Side-chain swaps in a nanobody against a DUF293 domain protein

Our target was a DUF293 domain protein, and the site was a largely helical surface near its N-terminus, where acidic side chains lay among small hydrophobic patches.

The target's sequence: MELTDRQTDVLECIVSHYQSEESPISGDDIADAVGCHPGTVRSDLQGLSALDLVEGITGPKGGYKPTAEAYRALDDQSRDGTADLTLAHDYARTDVTVTEIDFTAVNHPEQCRARVAFADSIDEFGTGDPILVGPTPKTALVVGGEIEAIDHEANELELDVGRLEAPLTS

The binder was a nanobody, numbered here sequentially along its chain, and it began as: QVQLAESGGGLVQPGGSLRLSCSASGGSTFIYSRGWYRQAPGKQRELVASINSIKGDKTNYADSVKGRFTISRDNVEKRVYLEMNNLKPEDTAVYYCNAESVRREYWGQGTQVTVSS

Computed backbone of the complex, before any changes:
Amino acid sequence: MELTDRQTDVLECIVSHYQSEESPISGDDIADAVGCHPGTVRSDLQGLSALDLVEGITGPKGGYKPTAEAYRALDDQSRDGTADLTLAHDYARTDVTVTEIDFTAVNHPEQCRARVAFADSIDEFGTGDPILVGPTPKTALVVGGEIEAIDHEANELELDVGRLEAPLTS
Amino acid sequence: QVQLAESGGGLVQPGGSLRLSCSASGGSTFIYSRGWYRQAPGKQRELVASINSIKGDKTNYADSVKGRFTISRDNVEKRVYLEMNNLKPEDTAVYYCNAESVRREYWGQGTQVTVSS
Repeated sequence: MELTDRQTDVLECIVSHYQSEESPISGDDIADAVGCHPGTVRSDLQGLSALDLVEGITGPKGGYKPTAEAYRALDDQSRDGTADLTLAHDYARTDVTVTEIDFTAVNHPEQCRARVAFADSIDEFGTGDPILVGPTPKTALVVGGEIEAIDHEANELELDVGRLEAPLTS
Repeated sequence: QVQLAESGGGLVQPGGSLRLSCSASGGSTFIYSRGWYRQAPGKQRELVASINSIKGDKTNYADSVKGRFTISRDNVEKRVYLEMNNLKPEDTAVYYCNAESVRREYWGQGTQVTVSS
């Protein structure tokens, strides 16, 4: 589904804030930053949450943070058609090269898992972090999920896969 | 595409003041950081001031303009301003508006500021 201009602005604000401050941002601060009425932003946030692009965090230090899928949604806005491998870690682009993706459990009612190997250090990654890998060069495969385990010796991680996308037409 | 347009440049006497304005139009990309750069003839472009769009206004100024220049923003009107006070001949340069989004950096065409008696 294509985002409205205002939904895109709100999502970019949340992503930018998280990249800089590594914390959720309140709805009021979002409204101020994008120059919109808080009621309008609340409606936009409900829509973005329903699309699984943002997550509401309750409590005194709560607010909104992006999900792994947020990066992919924003990347679609700049579509260039080239076969670039793009990695998004914790809702920020990273300069880390993926070498291998292995799906280790895919036909289970409760599980979809992938093992991802990297050429570069993954010391900055943590369990529970969202990650989005792709699109891959040949098939434009995109794999998104949360990190369940990290093997620092093998320089690999295991994803609990929540999104698996590839073109339906050739 | 976001397009940036500067205004407010001109000729001014030493000790005078100018206010630069930069407006953003086109596209719907959120701009999380904005700034002003300047380039004098024969010199490299240098940062003058920057400000983010998030509440709490994180600003940064070049040492040469601290206390004389003030950057500010208006998120509703999508504008950023540079108030330049106590201008000196060494402030003479083309001033460029800069904007950064998650995916792109944008530059304006520049506006000339000339400080001479």

Every structure and outcome here was computed, with no experiment to back it up.

At the start, the binder's Phe30, in CDR1, nestled among target Asp9, Glu12, Cys13, Ala33 and Val34, while its Tyr32 rested on target Ser16. In CDR2, Lys58 paired with target Glu21. In CDR3, Val102 lay against target Glu12 and Val15, and Arg103 formed a salt bridge with that same glutamate. Each design was built on the best so far, the current lead.

1. Next to the starting nanobody, the I54Y and E105I design was predicted to bind the target worse. Ile54, in CDR2, had only grazed target Cys13, His17, Ile25 and Ala33, and Glu105, in CDR3, had no stable partner. The new design could not be placed reliably, so its contacts offered no explanation.

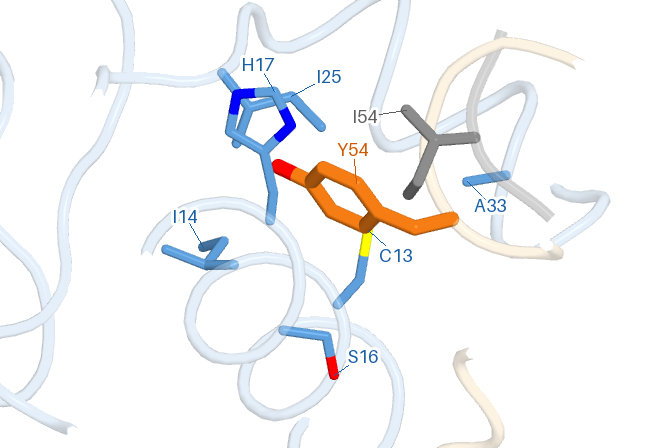
I54Y overlaid on the earlier pose near target Cys13, His17 and Ile25, with the old side chain gray, the new one orange and target residues blue. In every panel, a dashed line is a polar contact in that particular model; the description keeps to bonds found in a majority of the models.

2. Basically, S28D with S53Y pushed predicted binding downward. Ser28, in CDR1, had brushed target Asp5 and Asp9, and Ser53, in CDR2, had brushed target Ala33. No trustworthy pose emerged. An aspartate may have been repelled by those acids, or a tyrosine may have been too bulky for the space.

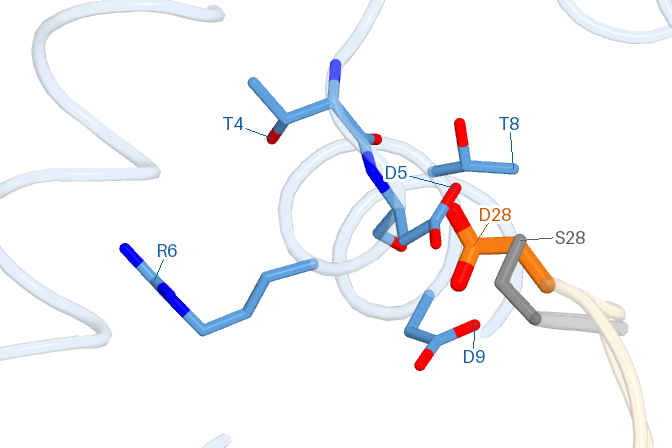
S28D overlaid on the earlier pose, beside target Asp5, Thr8 and Asp9.

3. Bearing I31F and E105I, the binder was expected to bind more strongly. Neither position, in CDR1 and CDR3 respectively, touched the target steadily before or after. However, the binder's Val102 gained a backbone hydrogen bond to target Glu12 and contact with target Ser16, which suggested an indirect benefit through loop shape. Both swaps were carried forward in the current lead.

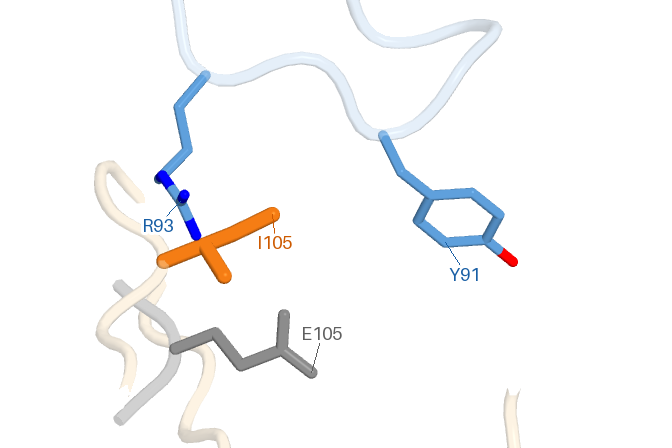
E105I, with target Tyr91 and Arg93.

4. Next to the current lead, the I54Y and E100R design bound about equally well in the prediction. The binder's Ile54 had leaned on target Cys13 and His17; tyrosine hydrogen-bonded to that histidine and reached target Ile25 and Ala33. Position 100, in CDR3, stayed unengaged. As the pose shifted, the binder's Arg103 gained contact with target Glu12 but lost the lead's salt bridge to target Asp75. Gains and losses may have cancelled, and neither swap was kept.

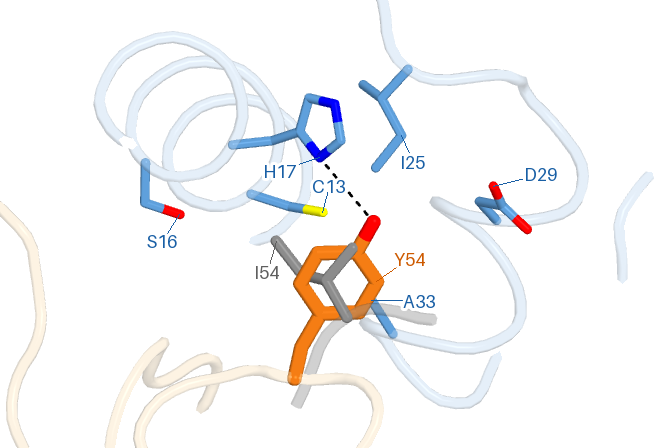
I54Y among target Cys13, His17, Ile25 and Ala33.

5. S28F with Y106N pushed modelled binding sharply downward. In the current lead, Ser28 touched target Thr8 and hydrogen-bonded to target Asp9. Phenylalanine kept the touch but, having no hydroxyl, lost the bond. Position 106, in CDR3, made no lasting contact either way, though its ring may have supported the loop. The pose moved, and a new hydrogen bond from binder Tyr32 to target Ser20 did not compensate.

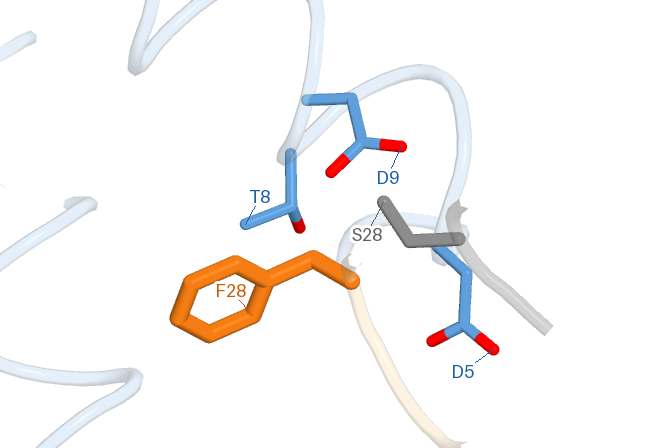
S28F beside target Asp5, Thr8 and Asp9.

6. With Y32A and I54K, the binder was predicted to bind far less strongly. Its Tyr32 had covered target Ser16, and its Ile54 had met target Cys13 and His17. No dependable pose remained. Removing a ring while bringing a charge to a partly hydrophobic patch could have undermined these neighbouring contacts, but the two effects could not be separated.

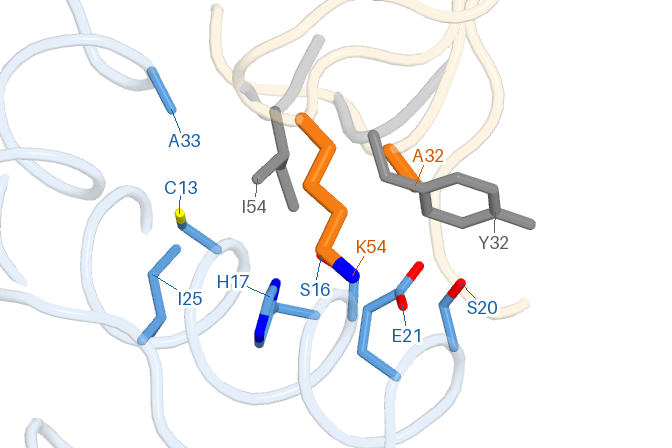
I54K and Y32A overlaid on the earlier pose, near target Cys13, Ser16 and His17.

7. Compared with the current lead, the I54V and R103G design was computed to bind about as well. The binder's Val54 traded target Cys13 and His17 for Ile25. Its Arg103 had engaged target Leu74 and Asp75, whereas glycine merely skimmed target Asp84. In the shifted pose, binder Tyr32 picked up target His17 and Ser20, perhaps offsetting the losses. The arginine seemed dispensable in this setting, but the lead stayed unchanged.

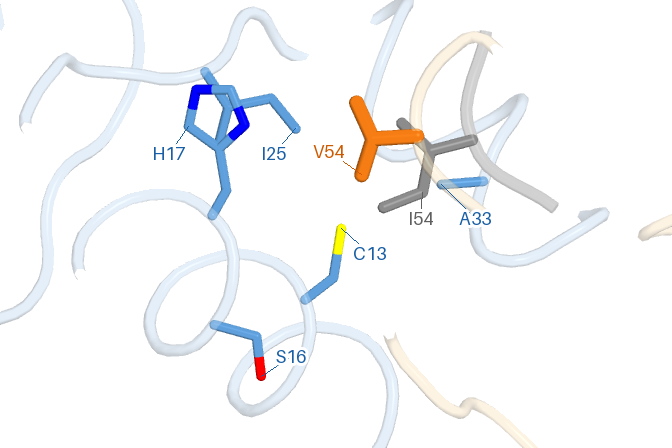
I54V with target Cys13, His17 and Ile25.

8. Together, I54R and Y106F drove expected binding steeply downward. The binder's Tyr106 had no steady partner and lost only a hydroxyl, while its Ile54, against target Cys13 and His17, became long and charged. There was no reliable pose to inspect, but the parallel with lysine cast suspicion on the arginine.

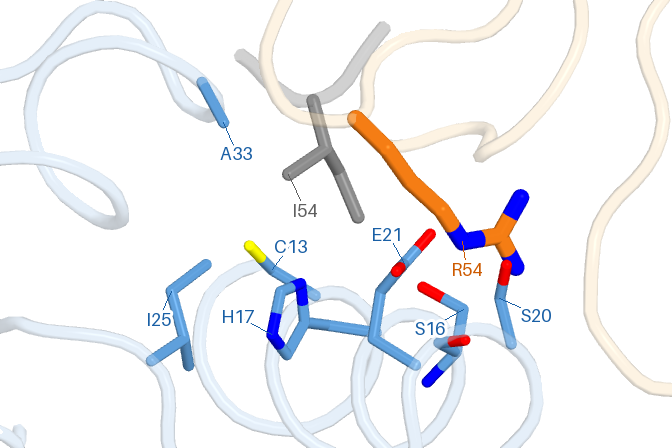
I54R overlaid on the earlier pose, near target Cys13, His17 and Glu21.

9. Carrying S101P and I105L, both in CDR3, the binder bound much less strongly in the prediction. Its Ser101 had scarcely reached target Glu12, and its Ile105 had no settled contact, so the old contacts explained little, and the new pose was uncertain. Proline restricts the backbone and might have displaced the adjacent Val102.

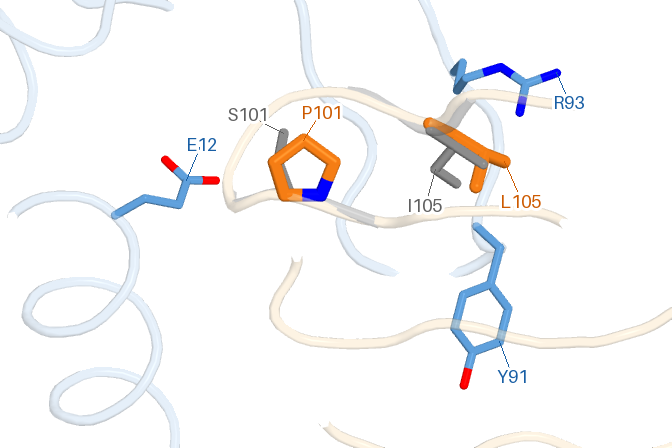
I105L and S101P overlaid on the earlier pose, with target Glu12, Tyr91 and Arg93.

10. Next to the current lead, the F30K and S53K design was predicted to bind far worse. The binder's Phe30 had filled a niche lined by target Cys13, Ala33 and Val34, while its Ser53 had only grazed that alanine. The design found no convincing placement. Even with acids nearby, lysine was probably a poor substitute for the ring, although the second lysine may also have hurt.

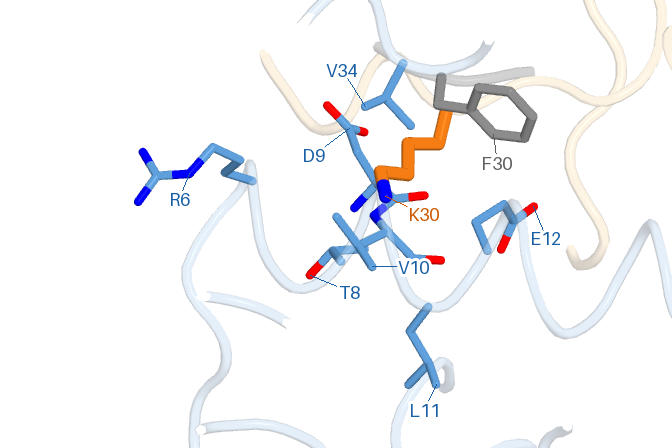
F30K overlaid on the earlier pose, among target Asp9, Glu12 and Val34.

11. Basically, F31P with I105S sent computed binding a long way down. Neither of the replaced binder residues had held the target steadily, and the resulting pose was unreliable, so contacts did not account for the drop. One possibility was that proline distorted CDR1 right beside Phe30.

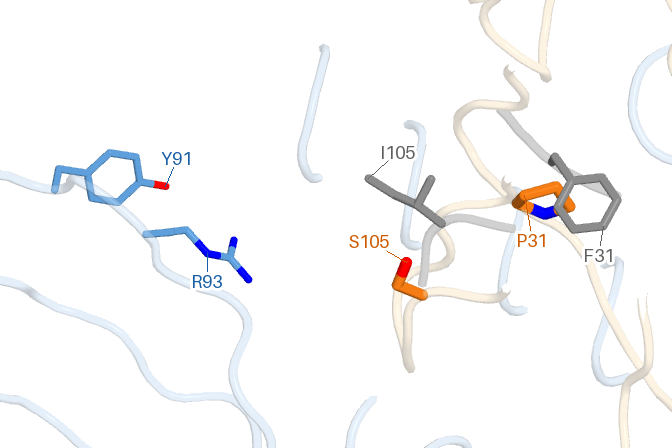
F31P and I105S, with target Tyr91 and Arg93.

12. Bearing S28I and T29F in CDR1, the binder was expected to bind far less strongly. Both original residues had hydrogen-bonded to target Asp9, the threonine by a backbone bond, and the serine had also touched target Thr8. No credible pose followed. Two bulky hydrophobic side chains plausibly suited this close, polar approach badly.

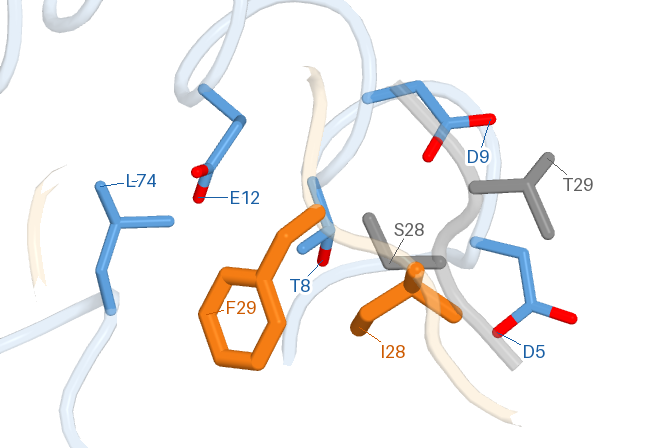
S28I and T29F near target Thr8, Asp9 and Glu12.

13. Set beside the current lead, the R34M and I105N design had about the same predicted affinity. Neither binder position 34, in CDR1, nor 105 made stable contact before or after. The pose shifted, with binder Arg103 switching its salt bridge from target Asp75 to Glu12, and binder Lys58 losing its bridge to target Glu21. These swaps were not taken up.

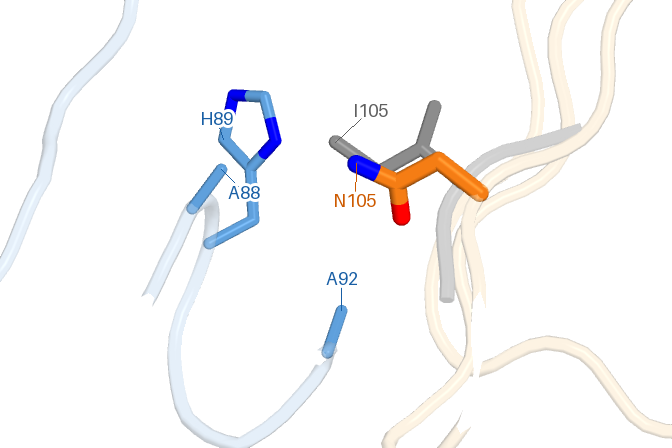
I105N, with the old binder overlaid on the new pose, near target Ala88, His89 and Ala92.

14. G27V, I54Q and K55P together pushed modelled binding downward. Position 27, in CDR1, just brushed target Asp5 either way. In CDR2, Gln54 exchanged packing against target Cys13 and His17 for hydrogen bonds to target Ser20 and Glu21. The binder's Pro55 touched target His17 and Asp29 but lacked lysine's salt bridge to the latter. The new contacts apparently did not repay what was lost.

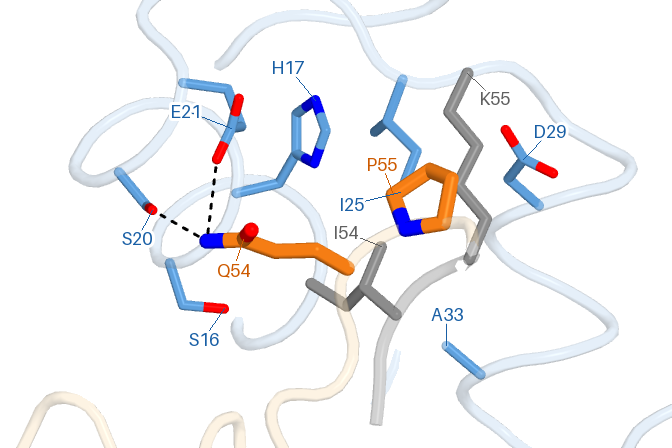
I54Q and K55P with target His17, Ser20, Glu21 and Asp29.

15. With S53A, I54Y and E100R, the binder was predicted to bind more strongly. Its Tyr54 hydrogen-bonded to target Ser16 and the backbone of Cys13 and His17, while lying against target His17, Ile25 and Ala33. In the shifted pose, binder Arg100 formed a salt bridge with target Asp90. The binder's Ala53, like the serine, hardly touched target Ala33, yet it was the only difference from design 4. The smaller residue may have let the tyrosine settle in. All three swaps entered the current lead.

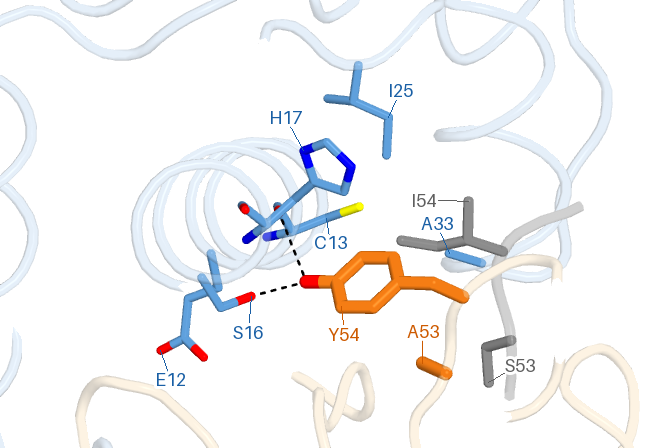
I54Y and S53A among target Cys13, Ser16, His17, Ile25 and Ala33.

16. Next to that new lead, the S33E and R34M design was computed to bind better. Neither CDR1 position had a steady target partner before or after. The pose moved again, and binder Arg100 lost target Asp90 while binder Ile105 lost a recently gained contact with target Ala92. The contacts therefore left the improvement unexplained. Both swaps were kept in the current lead.

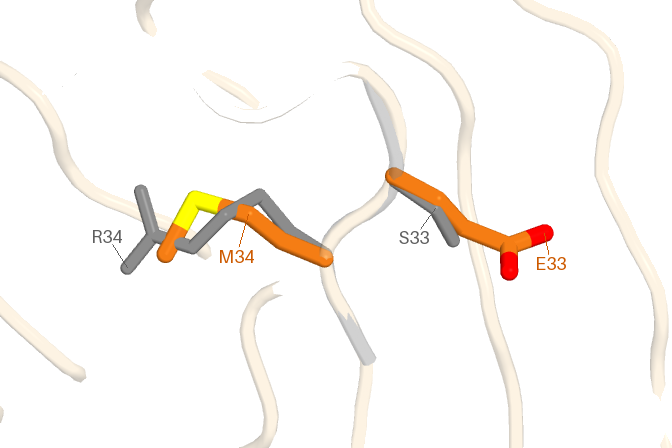
S33E and R34M, with the old binder overlaid on the new pose and no target residue close enough to draw.

17. Basically, F30A, Y54R and S101N pushed predicted binding far downward. The binder gave up both the Phe30 ring and Tyr54, with its hydrogen bonds to target Cys13, Ser16 and His17, whereas its Ser101 had only skimmed target Glu12. The design could not be positioned with confidence, most likely because two aromatic anchors disappeared at once.

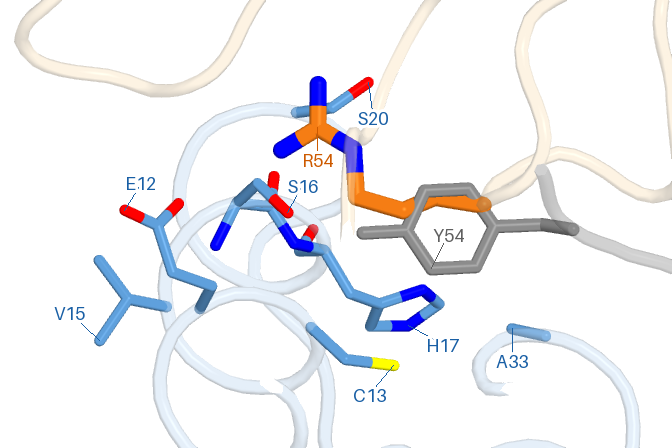
Y54R overlaid on the earlier pose, near target Cys13, Ser16 and His17.

18. Bearing A53S and Y54I, the binder was expected to bind less strongly. These swaps restored the original CDR2. Its Ser53 still grazed target Ala33, and its Ile54 lay against target Cys13, His17 and Ile25, but the tyrosine's hydrogen bonds were gone. That supported the value of alanine and tyrosine as a pair, and the current lead retained them.

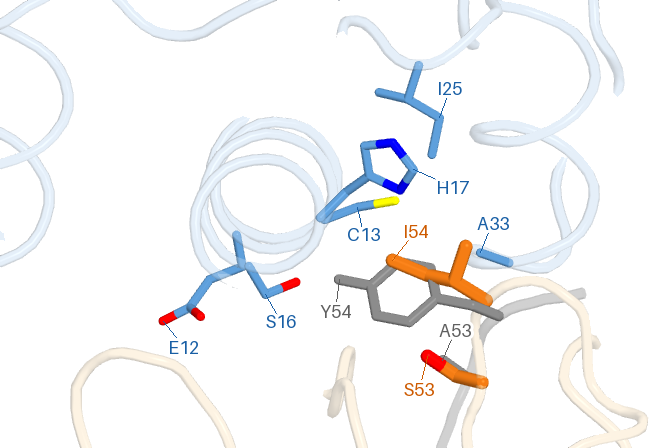
Y54I and A53S with target Cys13, His17, Ile25 and Ala33.

The best design overall was design 16: QVQLAESGGGLVQPGGSLRLSCSASGGSTFFYEMGWYRQAPGKQRELVASINAYKGDKTNYADSVKGRFTISRDNVEKRVYLEMNNLKPEDTAVYYCNARSVRRIYWGQGTQVTVSS

It carried I31F, S33E, R34M, S53A, I54Y, E100R and E105I, and was predicted to bind far better than the start, with a confidently modelled interface.

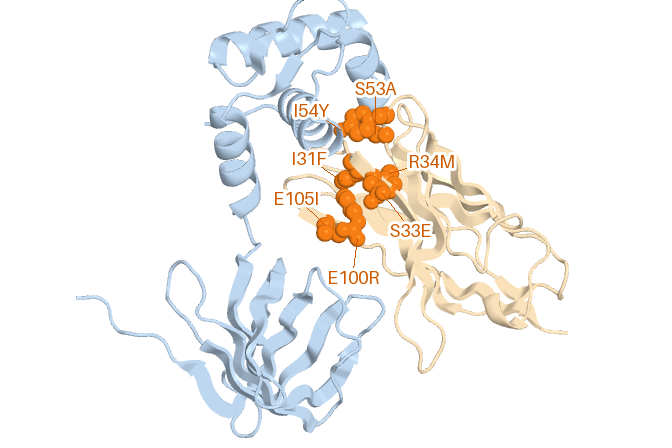
The whole final complex, with the target pale blue, the binder pale orange and side chains that differ from the start as orange spheres.

So what did this target want from a binder? The predictions favored two aromatic anchors: Phe30 in the niche around target Cys13, Ala33 and Val34, and Tyr54, with a small Ala53 beside it, combining packing and hydrogen bonds around target His17. They also favored small polar residues at binder positions 28 and 29, facing target Asp9, and binder Tyr32 over target Ser16. In CDR3, Val102 supplied compact packing around target Glu12 and Val15, while Arg103 paired with that glutamate but appeared less essential. Framework residues, including Asn75 and Lys78, added hydrogen bonds to the target's backbone.

The predictions disfavored designs with lysine or arginine at binder position 54, no ring at 30 or 32, bulk or acid at 28, or proline at 31, 55 or 101, although each of those swaps came with others. An acidic surface did not make added positive charge reliably helpful, and some favored swaps lay outside the direct contacts, where they may have shaped the loops that held the anchors.